User: The surface this nanobody covers lies on the ribonucleoside-diphosphate reductase alpha chain from Bradyrhizobium, where strands run alongside helices. What does it offer a binder?

Target: MTRQRLPNKRLSIAFSFECEGFRYRATASRFADGRLAEIFLDTDKLDTPLQQNAETAAVLVSLLLQHGVDVGTIRHSIRGPIAIAIDLAEAP

Starting nanobody: QVQLAETGGGLVQPGGARTLSCAASESIARLPLMGWYRQAPGKPRELVAEITSKGMTFYGDSLKGRFTISRDNAANTVNLQMNNLAPEDTALYYCNAYRREDGNYKQYWGQGTQVTVSS

Modelled complex:
């Protein structure tokens, strides 16, 4: 599956949440058909392993989404703050 | 502010079954993510199960398909059916919910209900 990239102009939703005692900020963007396409995940603790892990998880999830992997399949394979971020982004 | 109240705990014989219920002070349809966690003495709290407002479910790795989380919109509860209980399932079980507040999601916890599986 060839990577599907986001258009230059798109709707993004930003939110924050607590998970495991830490505060995270997420930004979620969607393809034109409404499917989740990209997610960013950051912490208040820049330049830490926690921040690096959040960024890496978000990049990997975004790449999978953009290569057509179903969000449900991704969600069932992962744990932690990135999983919570996906759940909240998919909430109505 | 959401209040969560767990019921259904108690003493259970090995191999037995039990259903826990979590009642919420507001409509669970507006709570994007609810779930159950448990904590045994001397151990960290661990995920048991969670369910989204759209009904997607996820389970902790240690449960081996013995537990089922569900929503009862009419009763406004999230329920945990526990089957084939063993002594290692003895723990304090907590209900959890995320609620949107001013562009943020805050976590709320119940006080917990004890499940004790006799050895």
């Amino acid at each position: 599956m060839t990577r599907q990239r986001l258009p230059n102009k798109r709707l993004s939703i930003a939110f924050s949440f607590e998970c495991e005692g830490f505060r995270y900020r997420a930004t979620a963007s969607r393809f034109a058909d409404g499917r989740l396409a990209e997610i960013f995940l950051d912490t208040d603790k820049l330049d830490t392993p926690l921040q690096q892990n959040a960024e890496t998880a978000a990049v990997l999830v975004s790449l999978l989404l953009q290569h057509g992997v179903d969000v449900g399949t991704i969600r069932h394979s992962i744990r932690g703050p990135i999983a919570i971020a996906i759940d909240l982004a998919e909430a109505p | 502010q959401v209040q969560l109240a767990e019921t259904g705990g108690g003493l259970v014989q090995p191999g037995g079954a039990r259903t826990l219920s979590c009642a919420a002070s507001e409509s669970i349809a507006r709570l994007p993510l609810m779930g159950w966690y448990r904590q045994a003495p001397g151990k960290p709290r661990e995920l048991v199960a969670e369910i989204t407002s759209k009904g997607m479910t996820f389970y902790g790795d240690s449960l081996k398909g013995r537990f089922t989380i569900s929503r009862d919109n009419a009763a406004n509860t999230v329920n945990l059916q526990m089957n084939n209980l063993a002594p290692e399932d003895t723990a304090l079980y907590y209900c959890n919910a995320y609620r949107r507040e001013d562009g943020n999601y805050k976590q709320y916890w119940g006080q917990g209900t004890q499940v004790t599986v006799s050895s």

Expert: The target's strands present Phe15, Ser16, Phe17 and Glu18. Its helices carry hydrophobic Ile84 and Leu88, along with Arg75, His76 and Asp87, while Arg79 sits in a loop. The nanobody's CDR3 lies along the strand, and CDR1 and CDR2 cover the helices.

All structures and binding outcomes here are computed, not measured. Numbering runs sequentially along each chain, not by an antibody scheme. Each round mutates the template, the best design so far, which only an improvement replaces.

User: How does F58K stack up against the starting template?

Expert: Ahead of it in predicted binding, so it becomes the template. In CDR2, Phe58 rests on the target's Arg75 and His76. Lys58 instead hydrogen-bonds to the backbone of Arg75 and Ile78, which may outweigh having its positive charge near Arg79.

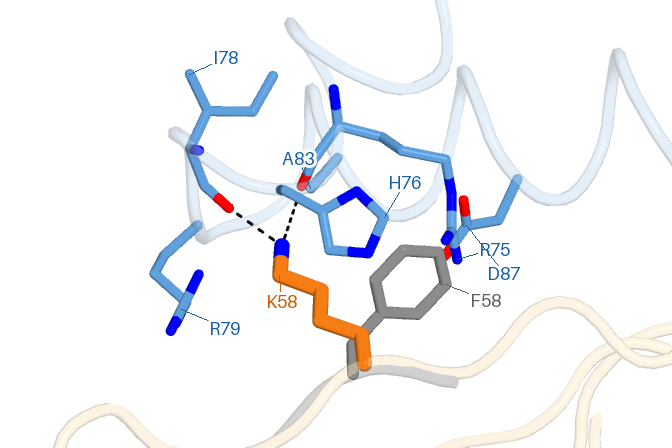
F58K with target Arg75, His76, Ile78 and Arg79, showing the old side chain in gray, the new in orange and the target's residues in blue. Here and below, any dashes link polar atoms that lie close in one sampled model; only those that persist from model to model count as bonds in the text.

User: Does K54I with Y98N outperform the template?

Expert: No, it is predicted to do far worse, with no reliable pose. The template's Lys54 hydrogen-bonds to the target's Glu90 backbone, and Tyr98 in CDR3 covers Ile84 and Leu88 while bonding to the Glu18 backbone. Small, polar asparagine probably cannot replace that ring, though either mutation could be responsible.

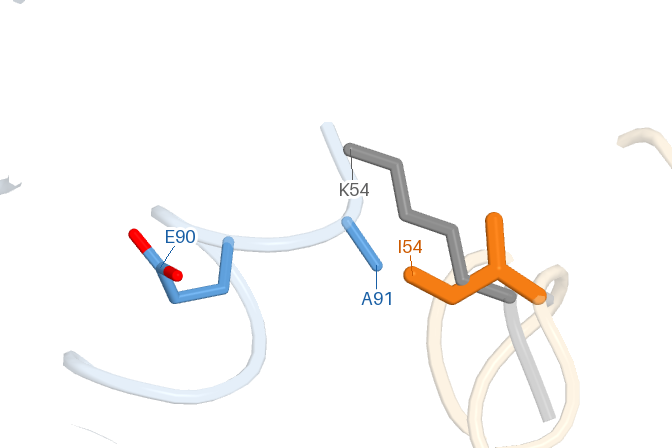
K54I, overlaid on the template's pose, with target Glu90 and Ala91.

User: Would S53H with Y105H make binding worse or better?

Expert: Far worse, by prediction. His53 lies against the target's Ala91 and Pro92, where serine only grazes Ala91. Tyr105 sits among the target's Phe15, Phe17 and Leu88, and His105 keeps its backbone bond to Ser16 but loses Phe17. A smaller, more polar ring may suit that hydrophobic patch poorly.

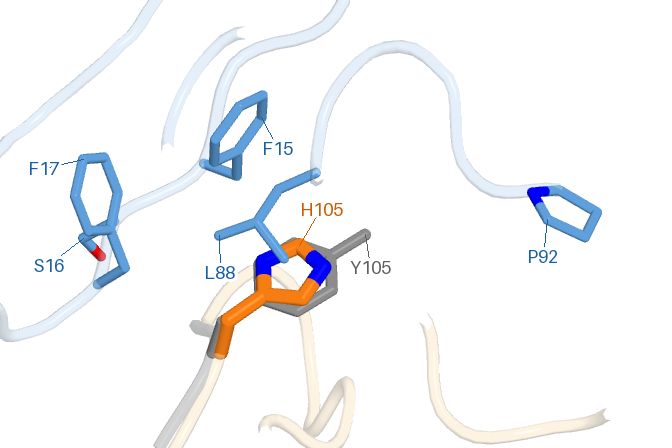
Y105H with target Phe15, Ser16, Phe17 and Leu88.

User: If the template acquires Y59Q, G103L and Y105K, which way does binding move?

Expert: Sharply downward, most likely, and no dependable pose emerges. In the template, Tyr59 bonds through its backbone to the target's Arg79, and Gly103 pairs with the Ser16 backbone. Lys105 would bring a charge to the hydrophobic patch, a plausible but unisolated cause.

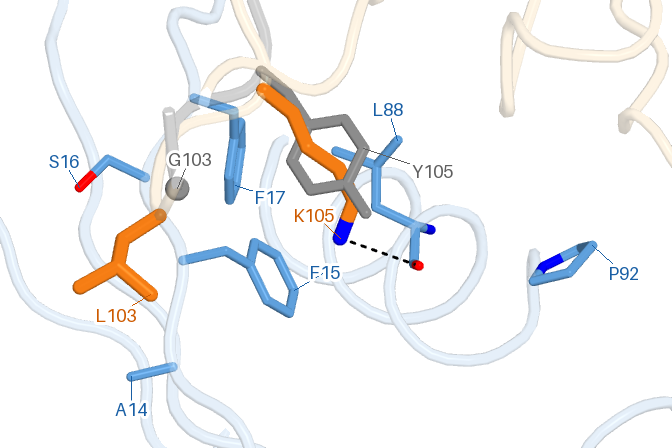
Y105K and G103L with target Ala14 to Phe17 and Leu88.

User: How does E50D compare with the template?

Expert: Roughly level in predicted binding, so it is not kept. Glu50 in CDR2 forms a salt bridge with the target's Arg75, which the shorter aspartate loses while staying near like-charged Asp87. The binder's Lys58 gains a salt bridge with Asp87, perhaps compensating.

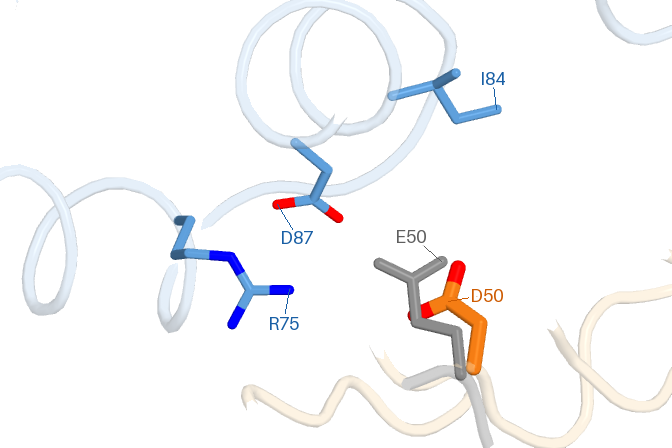
E50D with target Arg75, Ile84 and Asp87.

User: Does Y105L beat the template?

Expert: No, it falls far short in the prediction, with no trustworthy pose. This lone mutation isolates the binder's Tyr105. Leucine is hydrophobic too, so greasiness seems insufficient: the target's Phe15, Phe17 and Leu88 apparently need a broad, flat ring.

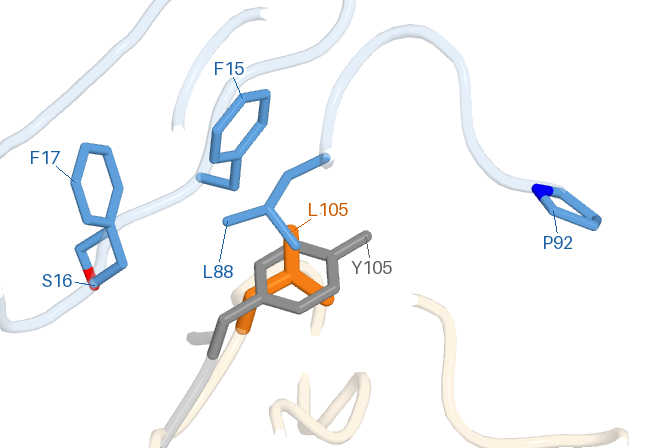
Y105L with target Phe15, Phe17 and Leu88.

User: Would N104I hurt or help?

Expert: Neither, as modelled, and the template stays. Asn104 in CDR3 hydrogen-bonds to the target's Ser16, whereas isoleucine simply leans on it. The binder's Tyr105 gains a backbone bond to Glu18, and Lys106 touches that residue too, so the lost bond seems replaceable.

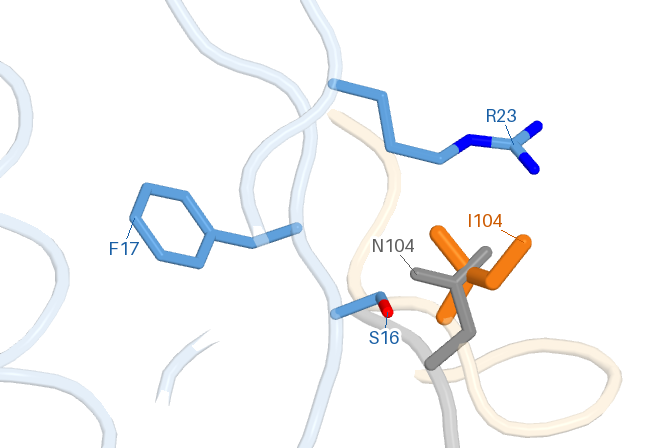
N104I with target Ser16, Phe17 and Arg23.

User: Where does binding go with E50D, S53A and Y105Q?

Expert: Downward, the model suggests. Asp50 again loses the target's Arg75, Ala53 just brushes Pro92, and Gln105 retains Phe15, Leu88 and Ser16 but loses Phe17. Since E50D alone is neutral, the missing ring is the likeliest cause.

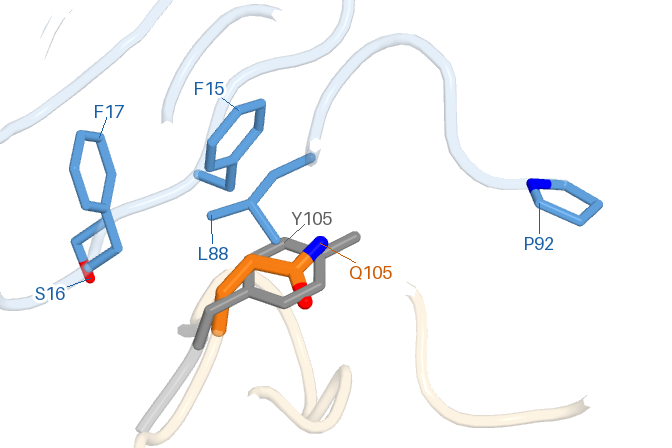
Y105Q with target Phe15, Ser16, Phe17 and Leu88.

User: How does G103K with Q107L stack up?

Expert: Ahead in predicted binding, and both mutations join the template. Lys103 keeps glycine's backbone pairing with the target's Ser16. Leu107, also in CDR3, skims Glu18, where glutamine skims Glu18 and Cys19. These contacts do not explain the gain, and neither mutation can be credited alone.

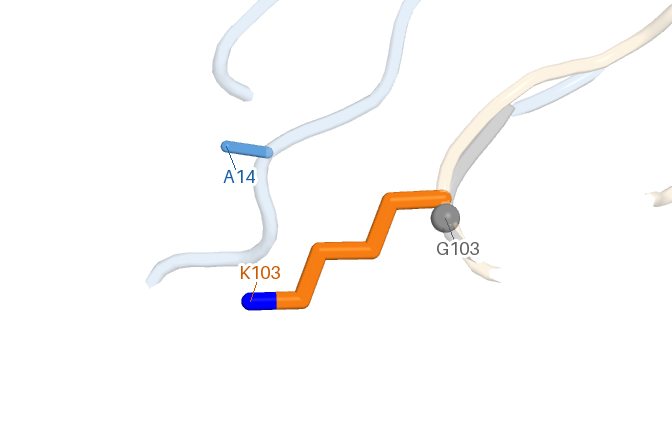
G103K with target Ala14.

User: Does S53D with Y105L outperform this template?

Expert: No, it is computed to be far weaker, without a settled pose. Ser53 has only glancing contact with the target's Ala91 and Pro92. Y105L already does this much damage alone, probably by uncovering the hydrophobic patch, so we learn little about Asp53.

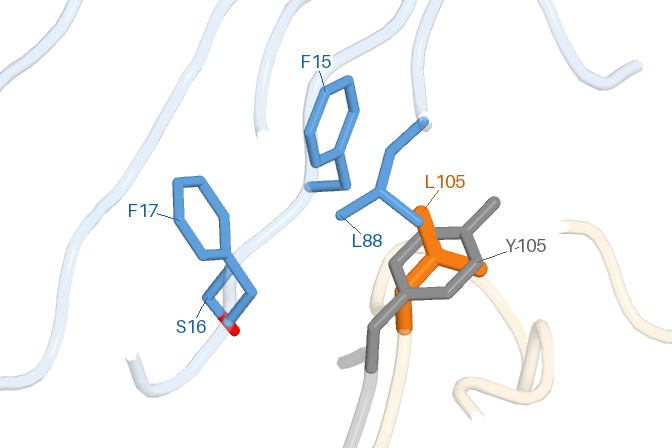
Y105L with target Phe15, Phe17 and Leu88.

User: Would E50F, S53G and K54Y make it worse or better?

Expert: Much worse, the prediction says, and the pose is uncertain. Phe50 would replace the acid paired with the target's Arg75 with a bulky ring. Gly53 loosens the CDR2 backbone, and Tyr54 replaces a lysine lying on the target's Pro92. Their effects cannot be separated.

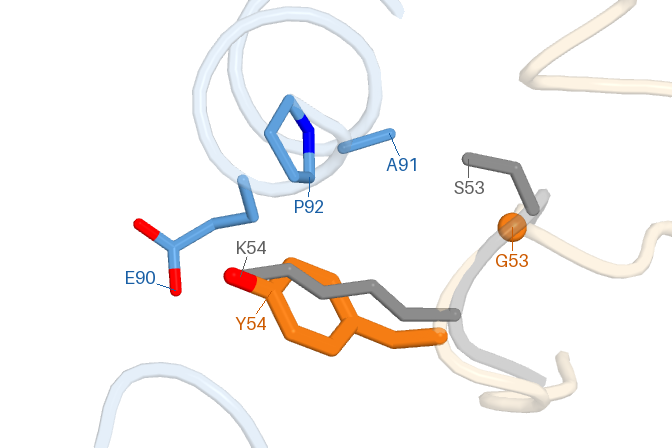
K54Y and S53G, overlaid on the template's pose, with target Glu90, Ala91 and Pro92.

User: Which direction does binding take with E50K, K103I and Y105G?

Expert: Steeply downward, most likely, with no convincing pose. Lys50 would face the target's Arg75 with like charge, and Gly105 leaves nothing to cover Phe15, Phe17 and Leu88. Either could suffice, obscuring what Ile103 does at the pairing with Ser16.

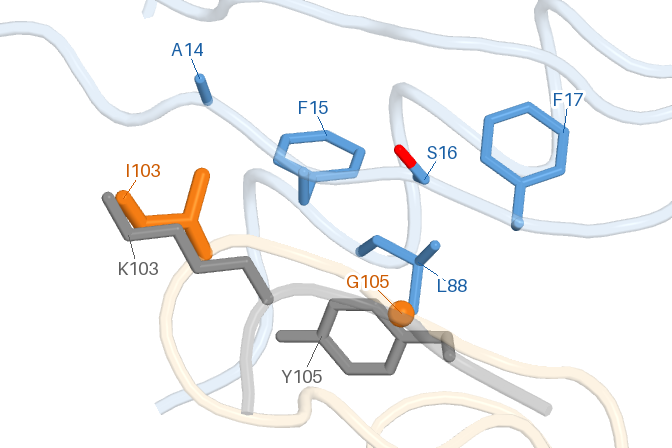
Y105G and K103I with target Ala14 to Phe17 and Leu88.

User: How does E50M with K58L compare?

Expert: Behind the template, by prediction. Met50 gives up the salt bridge with the target's Arg75 to touch Ile84. Leu58 lies against Arg75 and Arg79 but lacks lysine's hydrogen bonds to the target backbone. Losing both polar links on this charged face may cost more than the new packing returns.

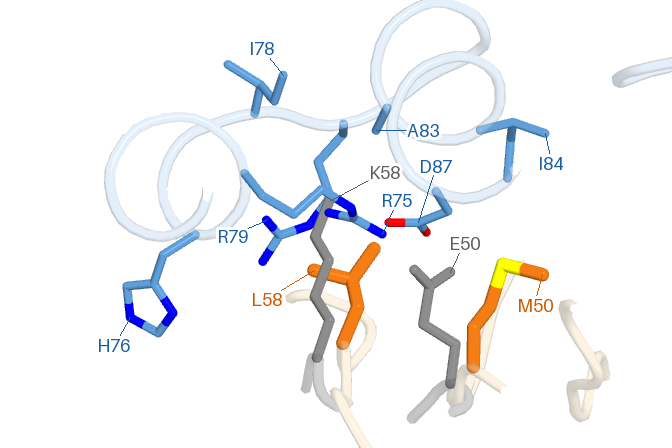
K58L and E50M with target Arg75, Ile78, Arg79 and Ile84.

User: Does the variant with K54S, K58Y and N104T outperform the template?

Expert: Yes, it is predicted to, and all three carry forward. Ser54 lets go of the target's Pro92, while Thr104 preserves the hydrogen bond to Ser16. Tyr58 trades lysine's backbone bonds for packing on Arg75 and His76, much like the original phenylalanine. A ring suits those flat side chains, but the contacts do not single out a cause.

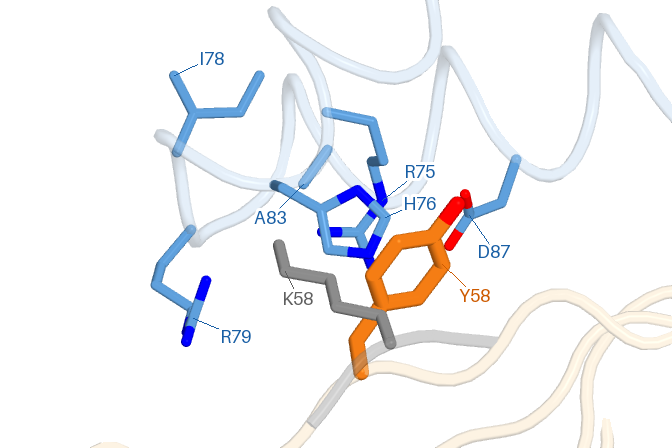
K58Y with target Arg75, His76, Ile78 and Arg79.

User: Would K103D, T104N and L107Q make binding worse or better?

Expert: Worse, as modelled. Asp103 keeps the backbone pairing with the target's Ser16 and adds a salt bridge to Arg25. Asn104 bonds to Arg23 as well as Ser16, and Gln107 grazes Glu18 as leucine does. The contacts leave the decline unexplained, though exposed polar bonds often gain little over bonds to water.

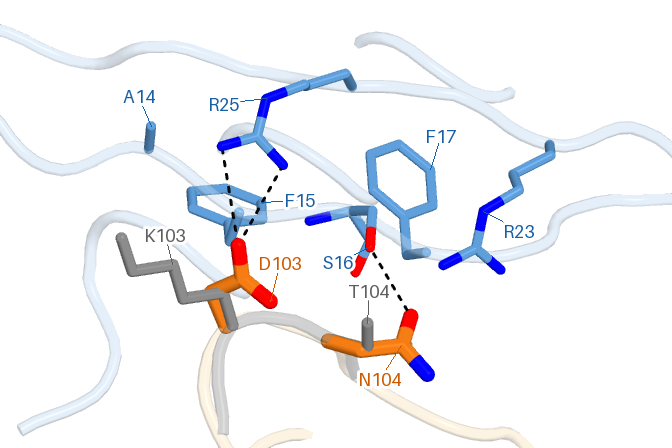
K103D and T104N with target Ser16, Arg23 and Arg25.

User: If the template takes Y59M and Y105P, where does binding move?

Expert: Far downward, most likely, with no credible pose. Methionine could in principle keep Tyr59's backbone bond to the target's Arg79. Proline is the stronger suspect, since it removes both the aromatic ring and the backbone NH available for pairing with the target's strand at Ser16.

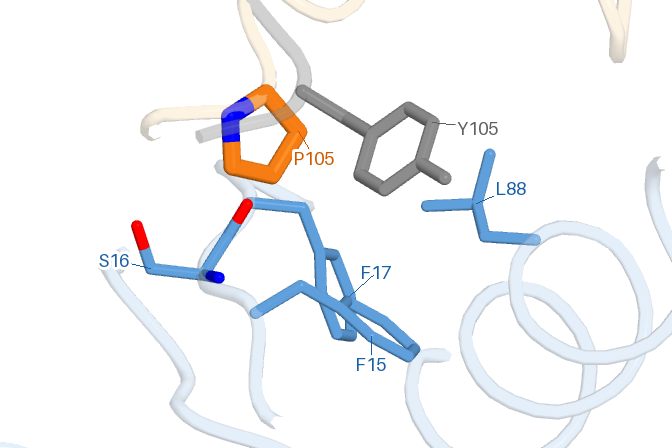
Y105P, overlaid on the template's pose, with target Phe15, Ser16, Phe17 and Leu88.

User: How do E50G, T104R and L107F together stack up?

Expert: Far behind in predicted binding, and the pose is unresolved. Gly50 cannot pair with the target's Arg75. Arg104 replaces Ser16's small partner with a long cation near the target's Arg23, and Phe107 adds bulk beside Glu18. Any of these might contribute.

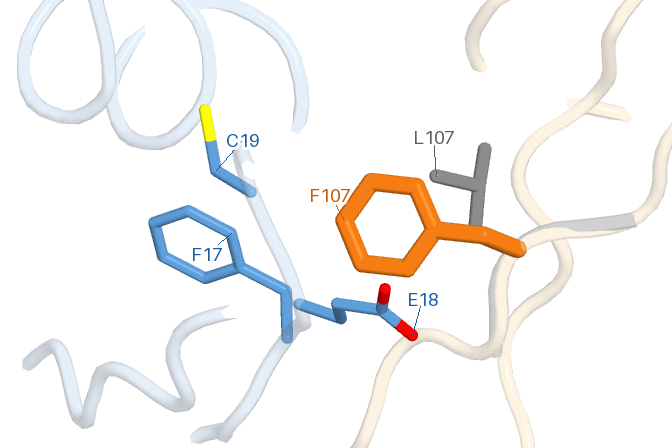
L107F, overlaid on the template's pose, with target Phe17, Glu18 and Cys19.

User: Does K103S with Y105F beat the template?

Expert: No, they are predicted to perform alike, so the template stands. Both new residues keep their backbone bonds to the target's Ser16, and Phe105 covers Phe15 and Leu88 just as tyrosine does. The ring therefore appears to matter more than its hydroxyl.

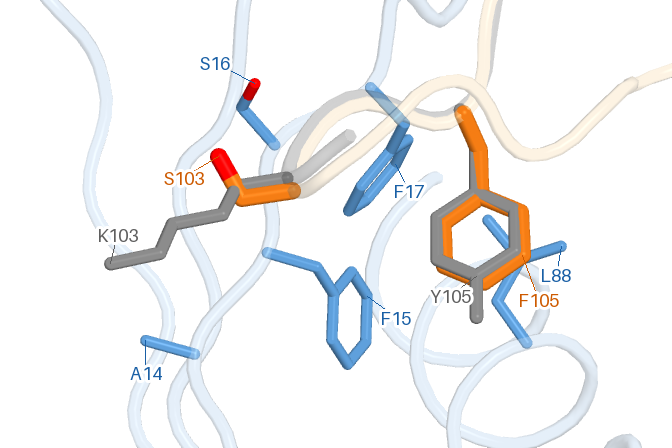
Y105F and K103S with target Phe15, Ser16 and Leu88.

User: Would L33F with E50R hurt or help?

Expert: It is expected to hurt badly. In CDR1, Phe33 adds the target's Leu88 to leucine's contacts with Ile84 and Asp87. Arg50, however, turns the salt bridge with Arg75 into a meeting of like charges, and the binder's Thr52 loses Asp87. Repulsion is plausible, though crowding by Phe33 is not excluded.

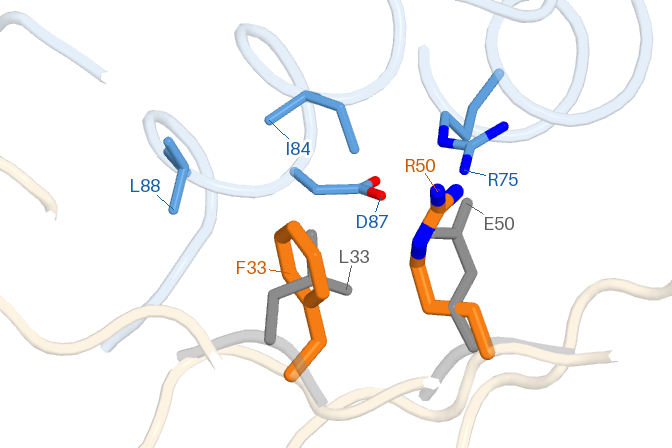
L33F and E50R with target Arg75, Ile84, Asp87 and Leu88.

User: Which design comes out best, and what does this target want?

Expert: The best carries K54S, F58Y, G103K, N104T and Q107L. It is predicted to bind far better than the start, with a confidently modelled interface.

Final nanobody: QVQLAETGGGLVQPGGARTLSCAASESIARLPLMGWYRQAPGKPRELVAEITSSGMTYYGDSLKGRFTISRDNAANTVNLQMNNLAPEDTALYYCNAYRREDKTYKLYWGQGTQVTVSS

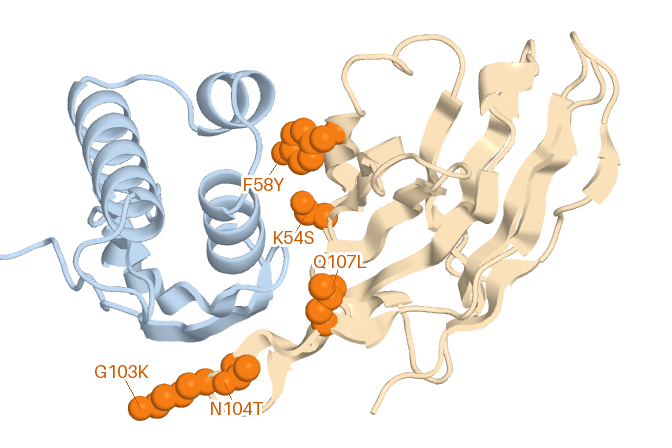
The final complex, with the target pale blue, the binder pale orange and side chains that differ from the start as orange spheres.

The predictions favor tyrosine or phenylalanine at binder position 105, over the target's Phe15 and Leu88. Every variant with another residue there fares worse, though only leucine is tried alone. The binder's Tyr98, Leu33 and Pro32 complete the hydrophobic cover around the target's Ile84 and Leu88. Binder positions 103 and 105 pair with Ser16 through the backbone, and 103 accepts glycine, lysine or serine. Position 104 accepts threonine, asparagine or isoleucine.

On the charged face, the predictions favor an acid at binder position 50, near the target's Arg75, and tyrosine or lysine at 58. The binder's Tyr59 backbone and Asp61 hold the target's Arg79, while position 54 needs no steady contact.

They argue against losing the ring at 105 and, less certainly because those mutations come in groups, against shrinking Tyr98 or making position 50 neutral or positive. Extra salt bridges along the strand do not guarantee better predicted binding.